# Designing a minibinder against a cytidyltransferase-like protein

The target is a cytidyltransferase-like domain-containing protein from Marispirochaeta.

Target sequence: MNRRVLVFGTFDLLHQGHRYFLTQARQFGDSLIAVVARDDFVQQRKGRPPIDPMEKRMEILRDSNLADEVYPADREIGSYHILKKTGPDVICLGYDQRELKSNLEEWLEIHHKPLEIHVLEPYNEHIYKTTLLRSQKNN

Starting binder sequence: QSSLEVIEALTEKVFDGNGTPEEIRETFEEFKKMRPEIKKNGSPEEKEAFRKAYFKFGYFFMFD

Here is the predicted structure of the unmutated complex.
Amino acid sequence: MNRRVLVFGTFDLLHQGHRYFLTQARQFGDSLIAVVARDDFVQQRKGRPPIDPMEKRMEILRDSNLADEVYPADREIGSYHILKKTGPDVICLGYDQRELKSNLEEWLEIHHKPLEIHVLEPYNEHIYKTTLLRSQKNN
Amino acid sequence: QSSLEVIEALTEKVFDGNGTPEEIRETFEEFKKMRPEIKKNGSPEEKEAFRKAYFKFGYFFMFD
Repeated sequence: MNRRVLVFGTFDLLHQGHRYFLTQARQFGDSLIAVVARDDFVQQRKGRPPIDPMEKRMEILRDSNLADEVYPADREIGSYHILKKTGPDVICLGYDQRELKSNLEEWLEIHHKPLEIHVLEPYNEHIYKTTLLRSQKNN
Repeated sequence: QSSLEVIEALTEKVFDGNGTPEEIRETFEEFKKMRPEIKKNGSPEEKEAFRKAYFKFGYFFMFD
């Protein structure tokens, strides 16, 4: 394998939107690395823990065969140590993560690392799933 | 250096106090407004402090 794609996400209660995102991201390389949010960060950001703890979310993701490697997110907010640790060639961002792109570009400029960044299209939400996904994911 | 103190104070207030999503977004908008001036005219210390704070905001969008 010679091109490694990295994605970030919470991946709680793996659903069609996650599967679409991971499948699209995988098309940018030969292997896929998923970085999974820590429970305390989700609690801090959303005011409640995820439905499944991080280790279970990681295990489900590994068992799905949608990701080749699965890592917990960095404990130090803003360190981006995971990028040095995993050394990806490509980062794929979901549409709702698009503001992160300029942040990553700044980090890459400072560290003189070649890395592609792609913002992917959202899953087609013209079906009822938009309301259901928002209810489950946002809360 | 005065900019350095402002950057550090805003960052500490939001992240140490577990700022609300609205507070985080408002502070991020302030940082975006500061960014061009810091990149163009900032001291090495101001640039480093700004980048460290800016990357913390990126982390919150990473898992949105």

Every structure and outcome here is a computed view of the interface, and none comes from a laboratory measurement.

## Helix 3 and the C-terminal tail

For binding to the target, Y54F is predicted to be about neutral. Tyr54, on the binder's third helix, lies against the target's Asn103 and hydrogen-bonds to Ser102, with a backbone hydrogen bond to Asn103 as well. Phenylalanine keeps the packing and gives up those bonds, which suggests that they add little in this setting. The starting design remains the running best.

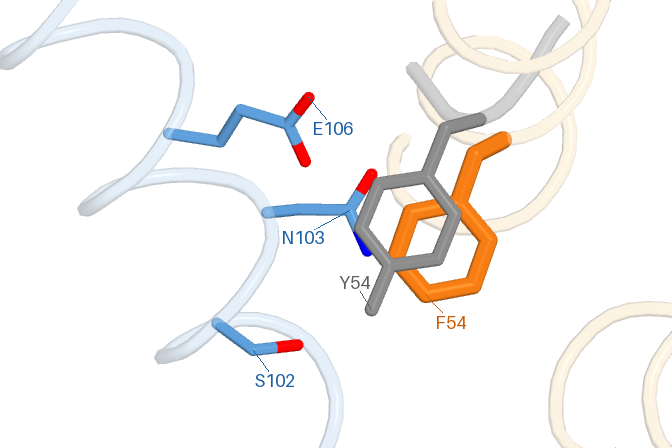
Y54F, with the old side chain in gray, the new one in orange, and the target's Ser102, Asn103 and Glu106 in blue. Dashes in these pictures mark polar contacts in a single prediction; some don't hold up in repeat predictions, and the text doesn't count them.

The R25E, F63V mutant is predicted to bind the target far better. On binder helix 2, Arg25 has no stable partner, whereas Glu25 forms a salt bridge with the target's Arg45. In the tail, Phe63 sits in a largely hydrophobic pocket that includes the target's Phe8, Val35, Ala37, Phe41 and Ala73. The smaller Val63 lies instead against target Phe41, Val42, Arg45 and Lys46, and binder Asp64 gains hydrogen bonds to target Thr10. The gain could come from the charge pair, the reseated tail or both, and both mutations are carried forward.

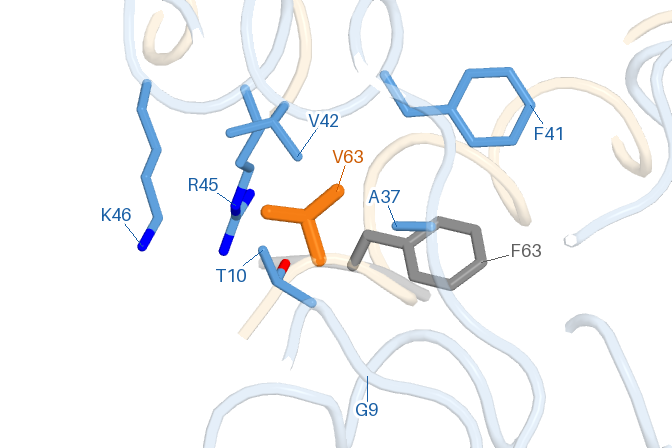
F63V among the target's Thr10, Ala37, Phe41, Val42, Arg45 and Lys46.

When F60M and F61H are applied, contact with the target is expected to weaken sharply. In the running best, Phe60 rests against the target's Gln44 and Arg45, and binder Phe61 against target Arg45, Glu99 and Leu100. The mutant cannot be placed reliably, so there are no new contacts to read. A flexible methionine and a smaller, more polar histidine may be poor substitutes for these broad nonpolar faces. Neither is kept.

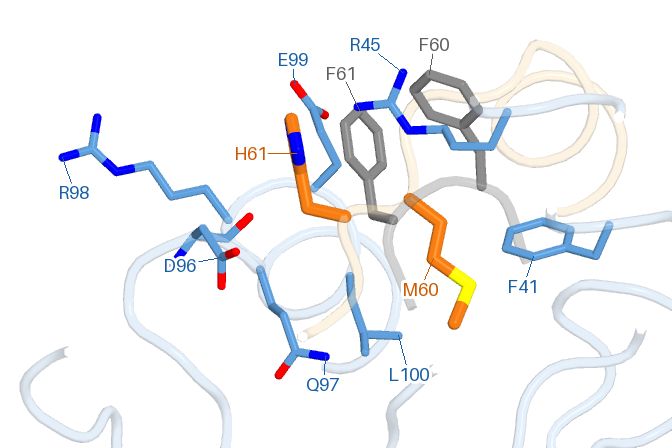
F60M and F61H, with the target's Phe41, Arg45, Glu99 and Leu100.

Y59F with M62F probably impairs binding, and by a wide margin in the prediction. Binder Tyr59 lies against the target's Phe41 and Ile77, while binder Met62 now fills the pocket lined by target Phe8, Ala37, Phe41 and Ala73. No dependable bound arrangement emerges for the mutant, which is dropped. A rigid ring may not fit where methionine can bend, although the missing tyrosine hydroxyl could also matter.

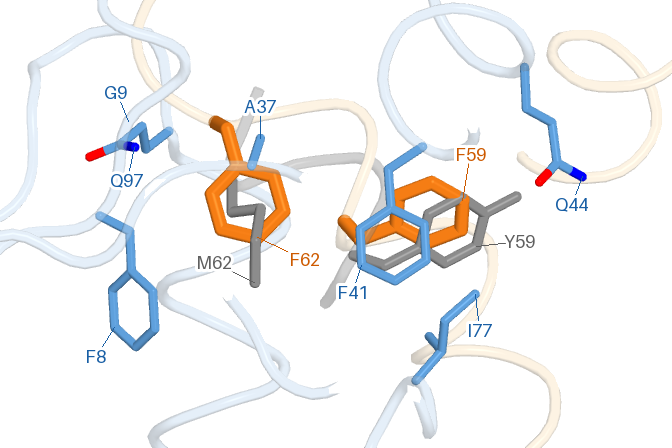
Y59F and M62F near the target's Phe8, Ala37, Phe41, Ile77 and Gln97.

Introduced into the running best, F55Y produces a large loss in predicted binding. Binder Phe55 nestles among the target's Gly78, Tyr80, Glu106, Trp107 and Ile110, and tyrosine loses touch with Tyr80 and Ile110. As the only change is an added hydroxyl, the likely reading is that this site has little room for it, or cannot repay the cost of stripping its water. Phe55 stays.

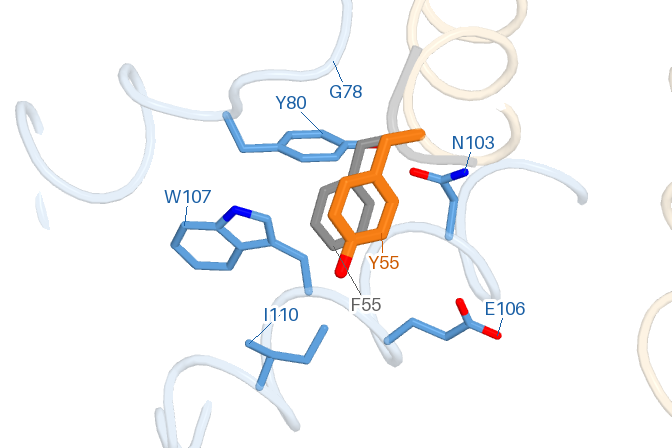
F55Y beside the target's Gly78, Tyr80, Glu106, Trp107 and Ile110.

For binding to the target, D64P is computed to be detrimental. The binder's last residue, Asp64, hydrogen-bonds to both the side chain and the backbone of target Thr10. Proline keeps a backbone hydrogen bond with the target's Lys46 and leans on Asp96, but its side chain has no polar group to offer Thr10. Losing that anchor plausibly explains the result, and the aspartate is retained.

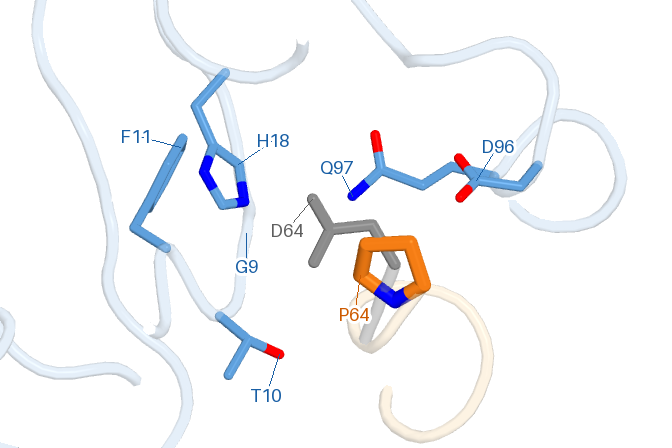
D64P with the target's Gly9, Thr10, Asp96 and Gln97.

The Y59Q, D64G mutant is modelled as binding the target less well. Binder Gln59 preserves the tyrosine's contacts with target Phe41 and Ile77 and adds a hydrogen bond to the backbone of Asp74. Binder Gly64, however, only grazes the target, and the bonds to Thr10 disappear. That echoes the proline result, though a cost from removing the ring at position 59 cannot be excluded. The running best is unchanged.

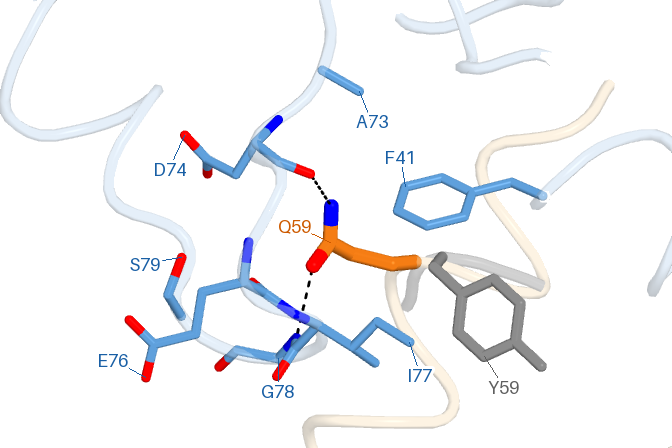
Y59Q next to the target's Phe41, Asp74 and Ile77.

## The face formed by helices 2 and 3

When R51H is applied, the modelled contact with the target strengthens. Arg51, on binder helix 3, touches only the target's Ile110. Histidine keeps that contact, and also settles against target Glu106 and hydrogen-bonds to it. A compact polar ring seems to suit this spot better than a long, flexible cation. The mutant becomes the running best, even though the salt bridge from binder Lys32 to target Glu99 and the hydrogen bond from binder Tyr54 to target Ser102 are lost.

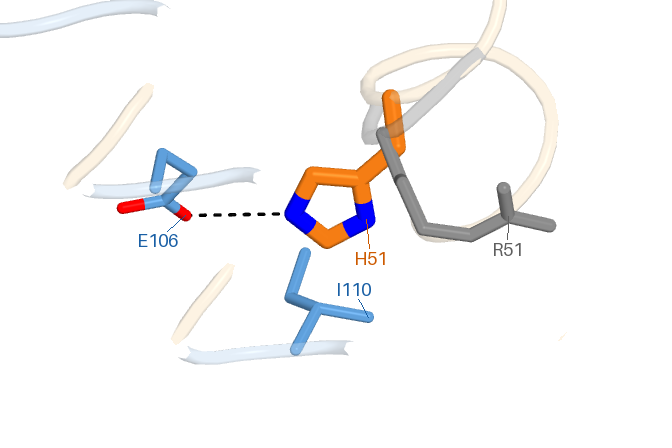
R51H beside the target's Glu106 and Ile110.

Judging by the prediction, P21K with F60Y probably impairs binding severely. Pro21, on binder helix 2, sits against the target's Arg45 and Lys46. Lysine finds no lasting contact there, as one might expect of a positive charge facing basic residues. Binder Tyr60 stays with target Arg45 and gains a backbone hydrogen bond to it, but leaves Gln44, which also loses its contacts with binder Val14 and Ile24. This whole edge of the interface appears to loosen, and the pair is discarded.

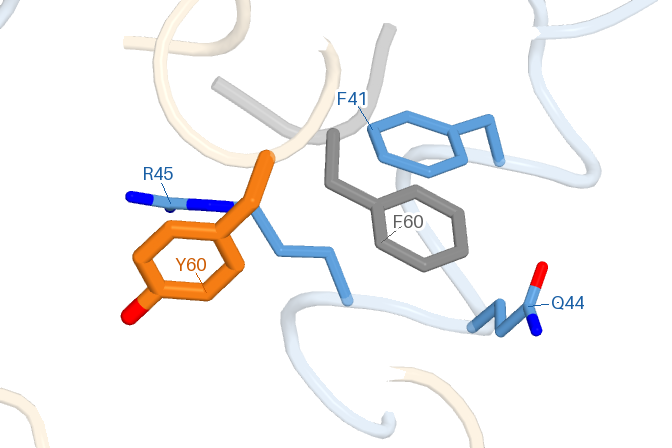
F60Y, made alongside P21K, with the target's Phe41, Gln44 and Arg45.

Introduced into the running best, P21L and F60Y produce a large loss in computed binding. Leucine is uncharged, yet it too fails to hold the proline's place against target Arg45 and Lys46, so repulsion cannot explain both mutants. Once more, binder Tyr60 and Val14 part from target Gln44. Proline's compact shape or constrained backbone may be what matters, but both mutants contain F60Y, which could equally be responsible. Neither mutation is adopted.

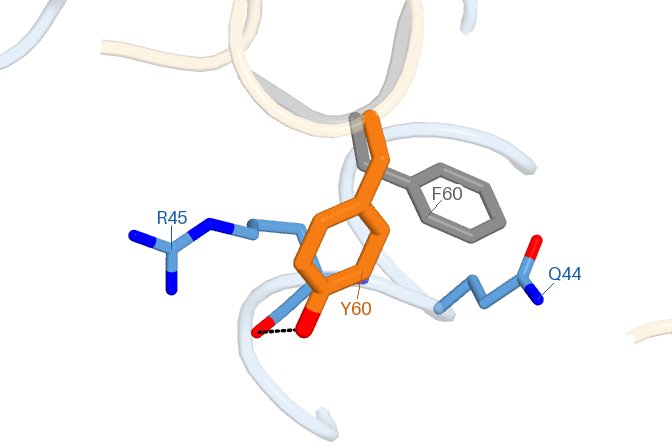
F60Y, made alongside P21L, with the target's Gln44 and Arg45.

For binding to the target, F55N with M62R is predicted to be strongly detrimental. Asparagine removes the binder ring that rests on the target's Trp107 and Ile110, and arginine puts a charge on the binder residue that occupies the pocket at target Phe8 and Ala37. The mutant has no trustworthy docking position and is set aside. Polar groups at these greasy sites are a reasonable explanation, though their separate effects are unknown.

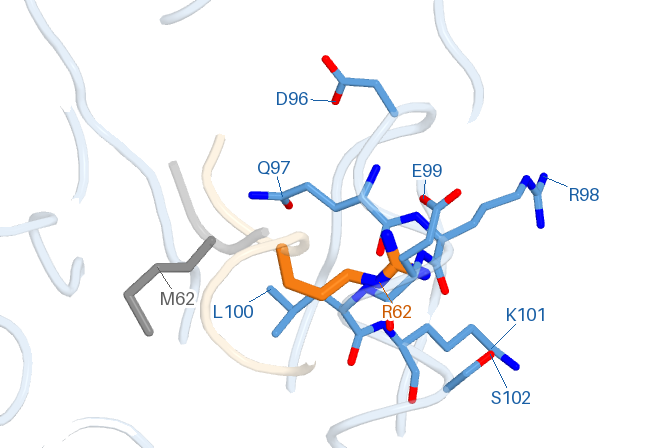
M62R, with the mutant superimposed on the earlier design's pose, near the target's Asp96 through Ser102.

The K39R, F55L mutant is expected to bind the target far worse. On binder helix 2, Lys39 pairs with the target's Glu106, whereas arginine pairs with Glu109. Binder Leu55 keeps most of the phenylalanine's neighbours but no longer reaches target Ile110, and the binder's Val14 and Phe15 lose their respective contacts with target Gln44 and Ile77. F55Y also loses Ile110, which hints that this contact matters, although the shifted salt bridge may contribute here. The running best stands.

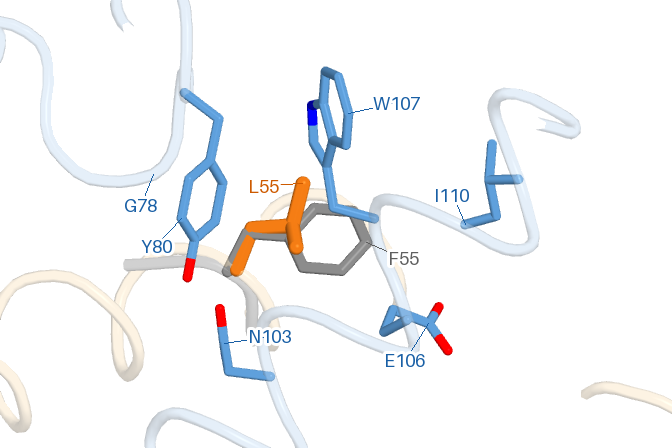
F55L among the target's Gly78, Tyr80, Glu106, Trp107 and Ile110.

When P21N and Y59L are applied, predicted contact with the target weakens greatly. In the running best, Tyr59 now lies among the target's Phe41, Asp74, Ile77, Gly78 and Tyr80, hydrogen-bonding to Asp74 and to the backbone of Tyr80. Leucine has neither the same reach nor a hydroxyl, and asparagine replaces the binder proline that rests on target Arg45 and Lys46. Either change could be costly, but the mutant's placement is too uncertain to show what happens. It is not carried forward.

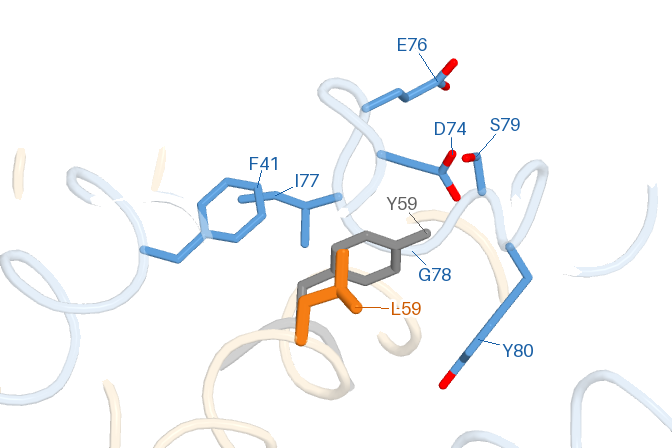
Y59L, made alongside P21N, with the target's Phe41, Asp74, Ile77 and Tyr80.

F28Y with F60L probably improves binding, according to the prediction. Tyr28, on binder helix 2, lies against the target's Glu99 as phenylalanine does, while bringing a more polar ring to that acidic neighbour. At binder position 60, leucine keeps target Gln44 and trades Arg45 for Phe41, a natural partner for an aliphatic side chain. Binder Lys32 also regains its salt bridge to target Glu99, and binder Pro21 reaches target Gly47. The credit cannot be divided, and both mutations enter the running best.

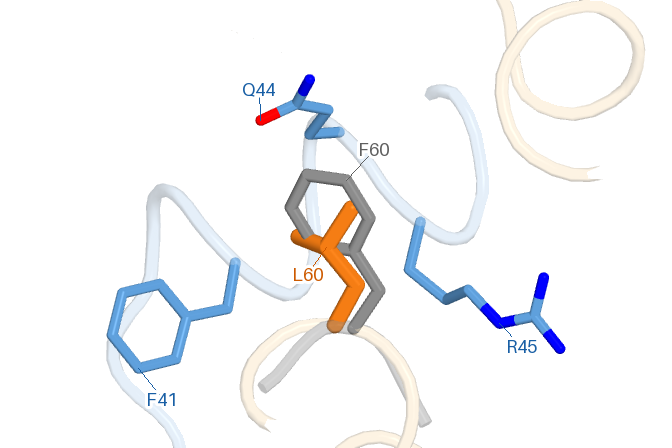
F60L beside the target's Phe41, Gln44 and Arg45.

## The central pocket and the surrounding rim

Introduced into the running best, E29H and Y54F produce a loss in modelled binding. Binder Glu29 sits near the like charge of target Glu99, and histidine removes that pairing while making only glancing contact. Binder Phe54 retains the tyrosine's contacts with target Asn103 and Glu106. These local changes do not explain the loss, especially as Y54F alone is about neutral in the starting design. Farther off, binder Val14 and Phe15 let go of target Gln44 and Ile77, which may play a part. The mutant is dropped.

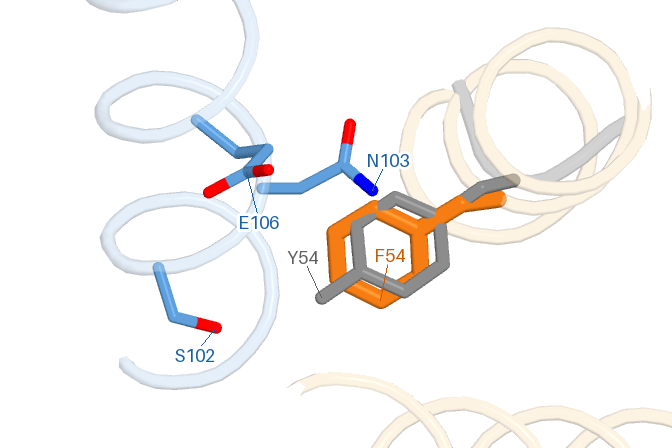
Y54F, made alongside E29H, with the target's Ser102, Asn103 and Glu106.

For binding to the target, F15E with Y59L is expected to be highly detrimental. Phe15, on binder helix 1, leans on the target's Ile77, whereas glutamate finds no settled partner. Binder Leu59 still touches target Phe41 and Tyr80, but loses Asp74, Ile77 and Gly78 along with the tyrosine's hydrogen bonds. Both mutations thus withdraw from the same target loop, and neither is kept. Y59L has now fared badly with different partners, which points to a preference for tyrosine without proving it.

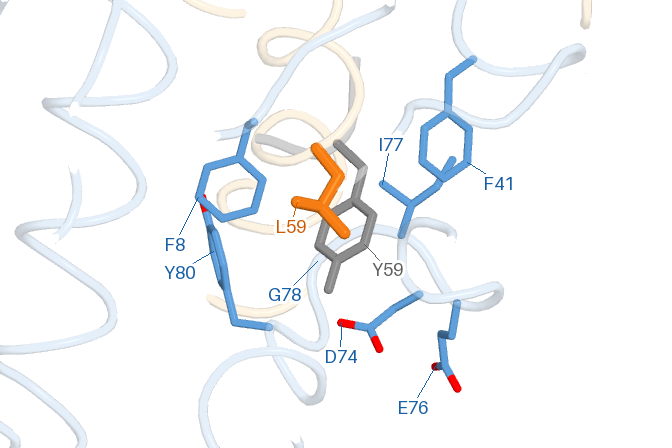
Y59L, made alongside F15E, with the target's Phe41, Asp74, Ile77, Gly78 and Tyr80.

The K39N, V63Y mutant is computed to bind the target worse. Binder Asn39 replaces the salt bridge to target Glu106 with a hydrogen bond. In the tail, Val63 fits against the target's Phe41, Val42, Arg45 and Lys46 and has a backbone hydrogen bond with Thr10, but tyrosine merely skims the surface. The neighbouring binder Met62 also loses target Ala37 and Phe41. The larger ring may unseat the tail, consistent with the earlier gain when F63V accompanies R25E, though position 63 is never changed alone. The running best is retained.

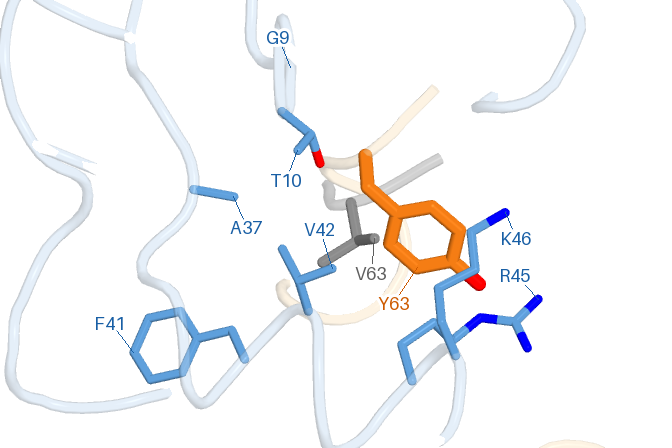
V63Y near the target's Gly9, Thr10, Phe41, Val42, Arg45 and Lys46.

When F61Y and M62K are applied, contact with the target is predicted to weaken drastically. Binder Phe61 spans the target's Arg45, Glu99 and Leu100, and binder Met62 fills the hydrophobic pocket. As with the mutant containing M62R, no convincing complex forms. The cost of burying a charge is a likely cause, although the extra hydroxyl at position 61 may add to it. Both mutations are left behind.

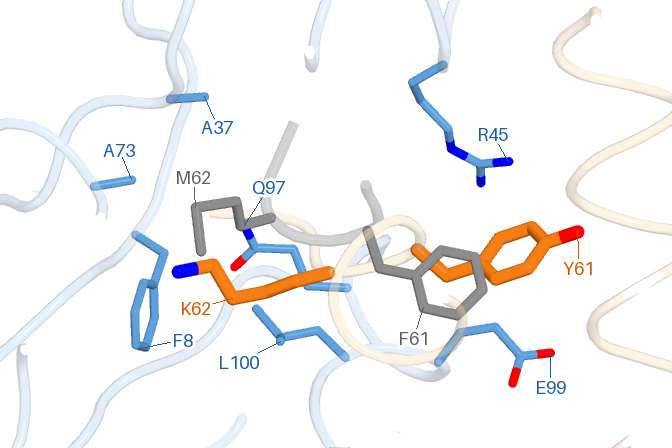
F61Y and M62K, with the mutant superimposed on the earlier design's pose, among the target's Phe8, Ala37, Arg45, Ala73, Glu99 and Leu100.

On the computed evidence, I24F with K39F probably improves binding. Binder Ile24 touches the target's Gln44, and the larger phenylalanine extends to Arg45, whose long side chain and flat guanidinium group can suit an aromatic face. Binder Phe39 gives up the salt bridge to target Glu106 and makes no persistent contact, so that bridge appears dispensable here. Binder Leu60 gains target Ile77, binder Phe55 loses target Tyr80, and binder Tyr59 exchanges a bond to the target backbone at Tyr80 for one at Asp74. The contacts make Phe24 the more obvious contributor, but its effect is not isolated. Both mutations are kept.

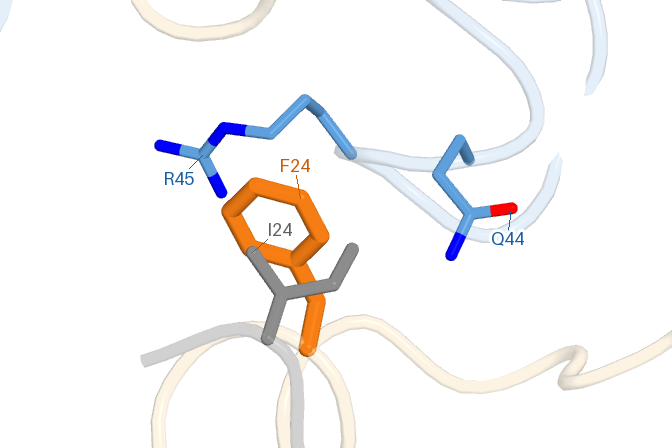
I24F beside the target's Gln44 and Arg45.

## The whole interface

The best design overall carries I24F, R25E, F28Y, K39F, R51H, F60L and F63V. It is predicted to bind far better than the starting design, and its interface is modelled with confidence.

Final binder sequence: QSSLEVIEALTEKVFDGNGTPEEFEETYEEFKKMRPEIFKNGSPEEKEAFHKAYFKFGYLFMVD

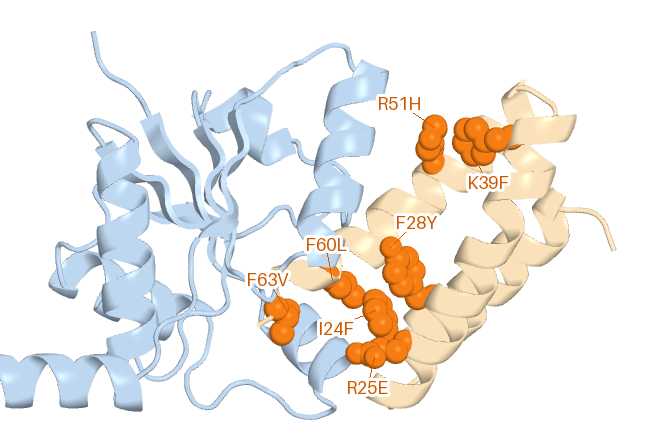
The whole final complex, with the target in pale blue, the binder in pale orange, and the side chains that differ from the start as orange spheres.

The predictions favor a largely hydrophobic core on binder helix 3. The clearest case is phenylalanine at position 55, against the target's Trp107 and Ile110, where even an added hydroxyl is costly. Evidence from paired mutations supports a flexible, uncharged methionine at binder position 62 for the pocket of target Phe8, Ala37, Phe41 and Ala73, and tyrosine at 59 for packing and hydrogen bonding along the target loop from Asp74 to Tyr80. Between them, binder Leu60 covers target Phe41 and Gln44, and binder Phe61 reaches from target Arg45 to Leu100.

Around that core, the favored design meets the target's Gln44, Arg45 and Lys46 with a proline at binder position 21, an aromatic ring at 24 and an acid at 25. The target's acidic residues get hydrogen-bond donors and positive charges: binder Tyr28 and Lys32 for Glu99, and binder His51 and Arg35 for Glu106. The tail does best with a small nonpolar valine at 63 and an aspartate at 64 that can hydrogen-bond to target Thr10.

The predictions argue against replacing binder Phe55 or removing the polar side chain at 64. With less certainty, because the mutations come in pairs, they also disfavor a charge or a rigid ring at 62, leucine at 59, tyrosine at 60 or 63, a more polar ring at 61, and the loss of Pro21.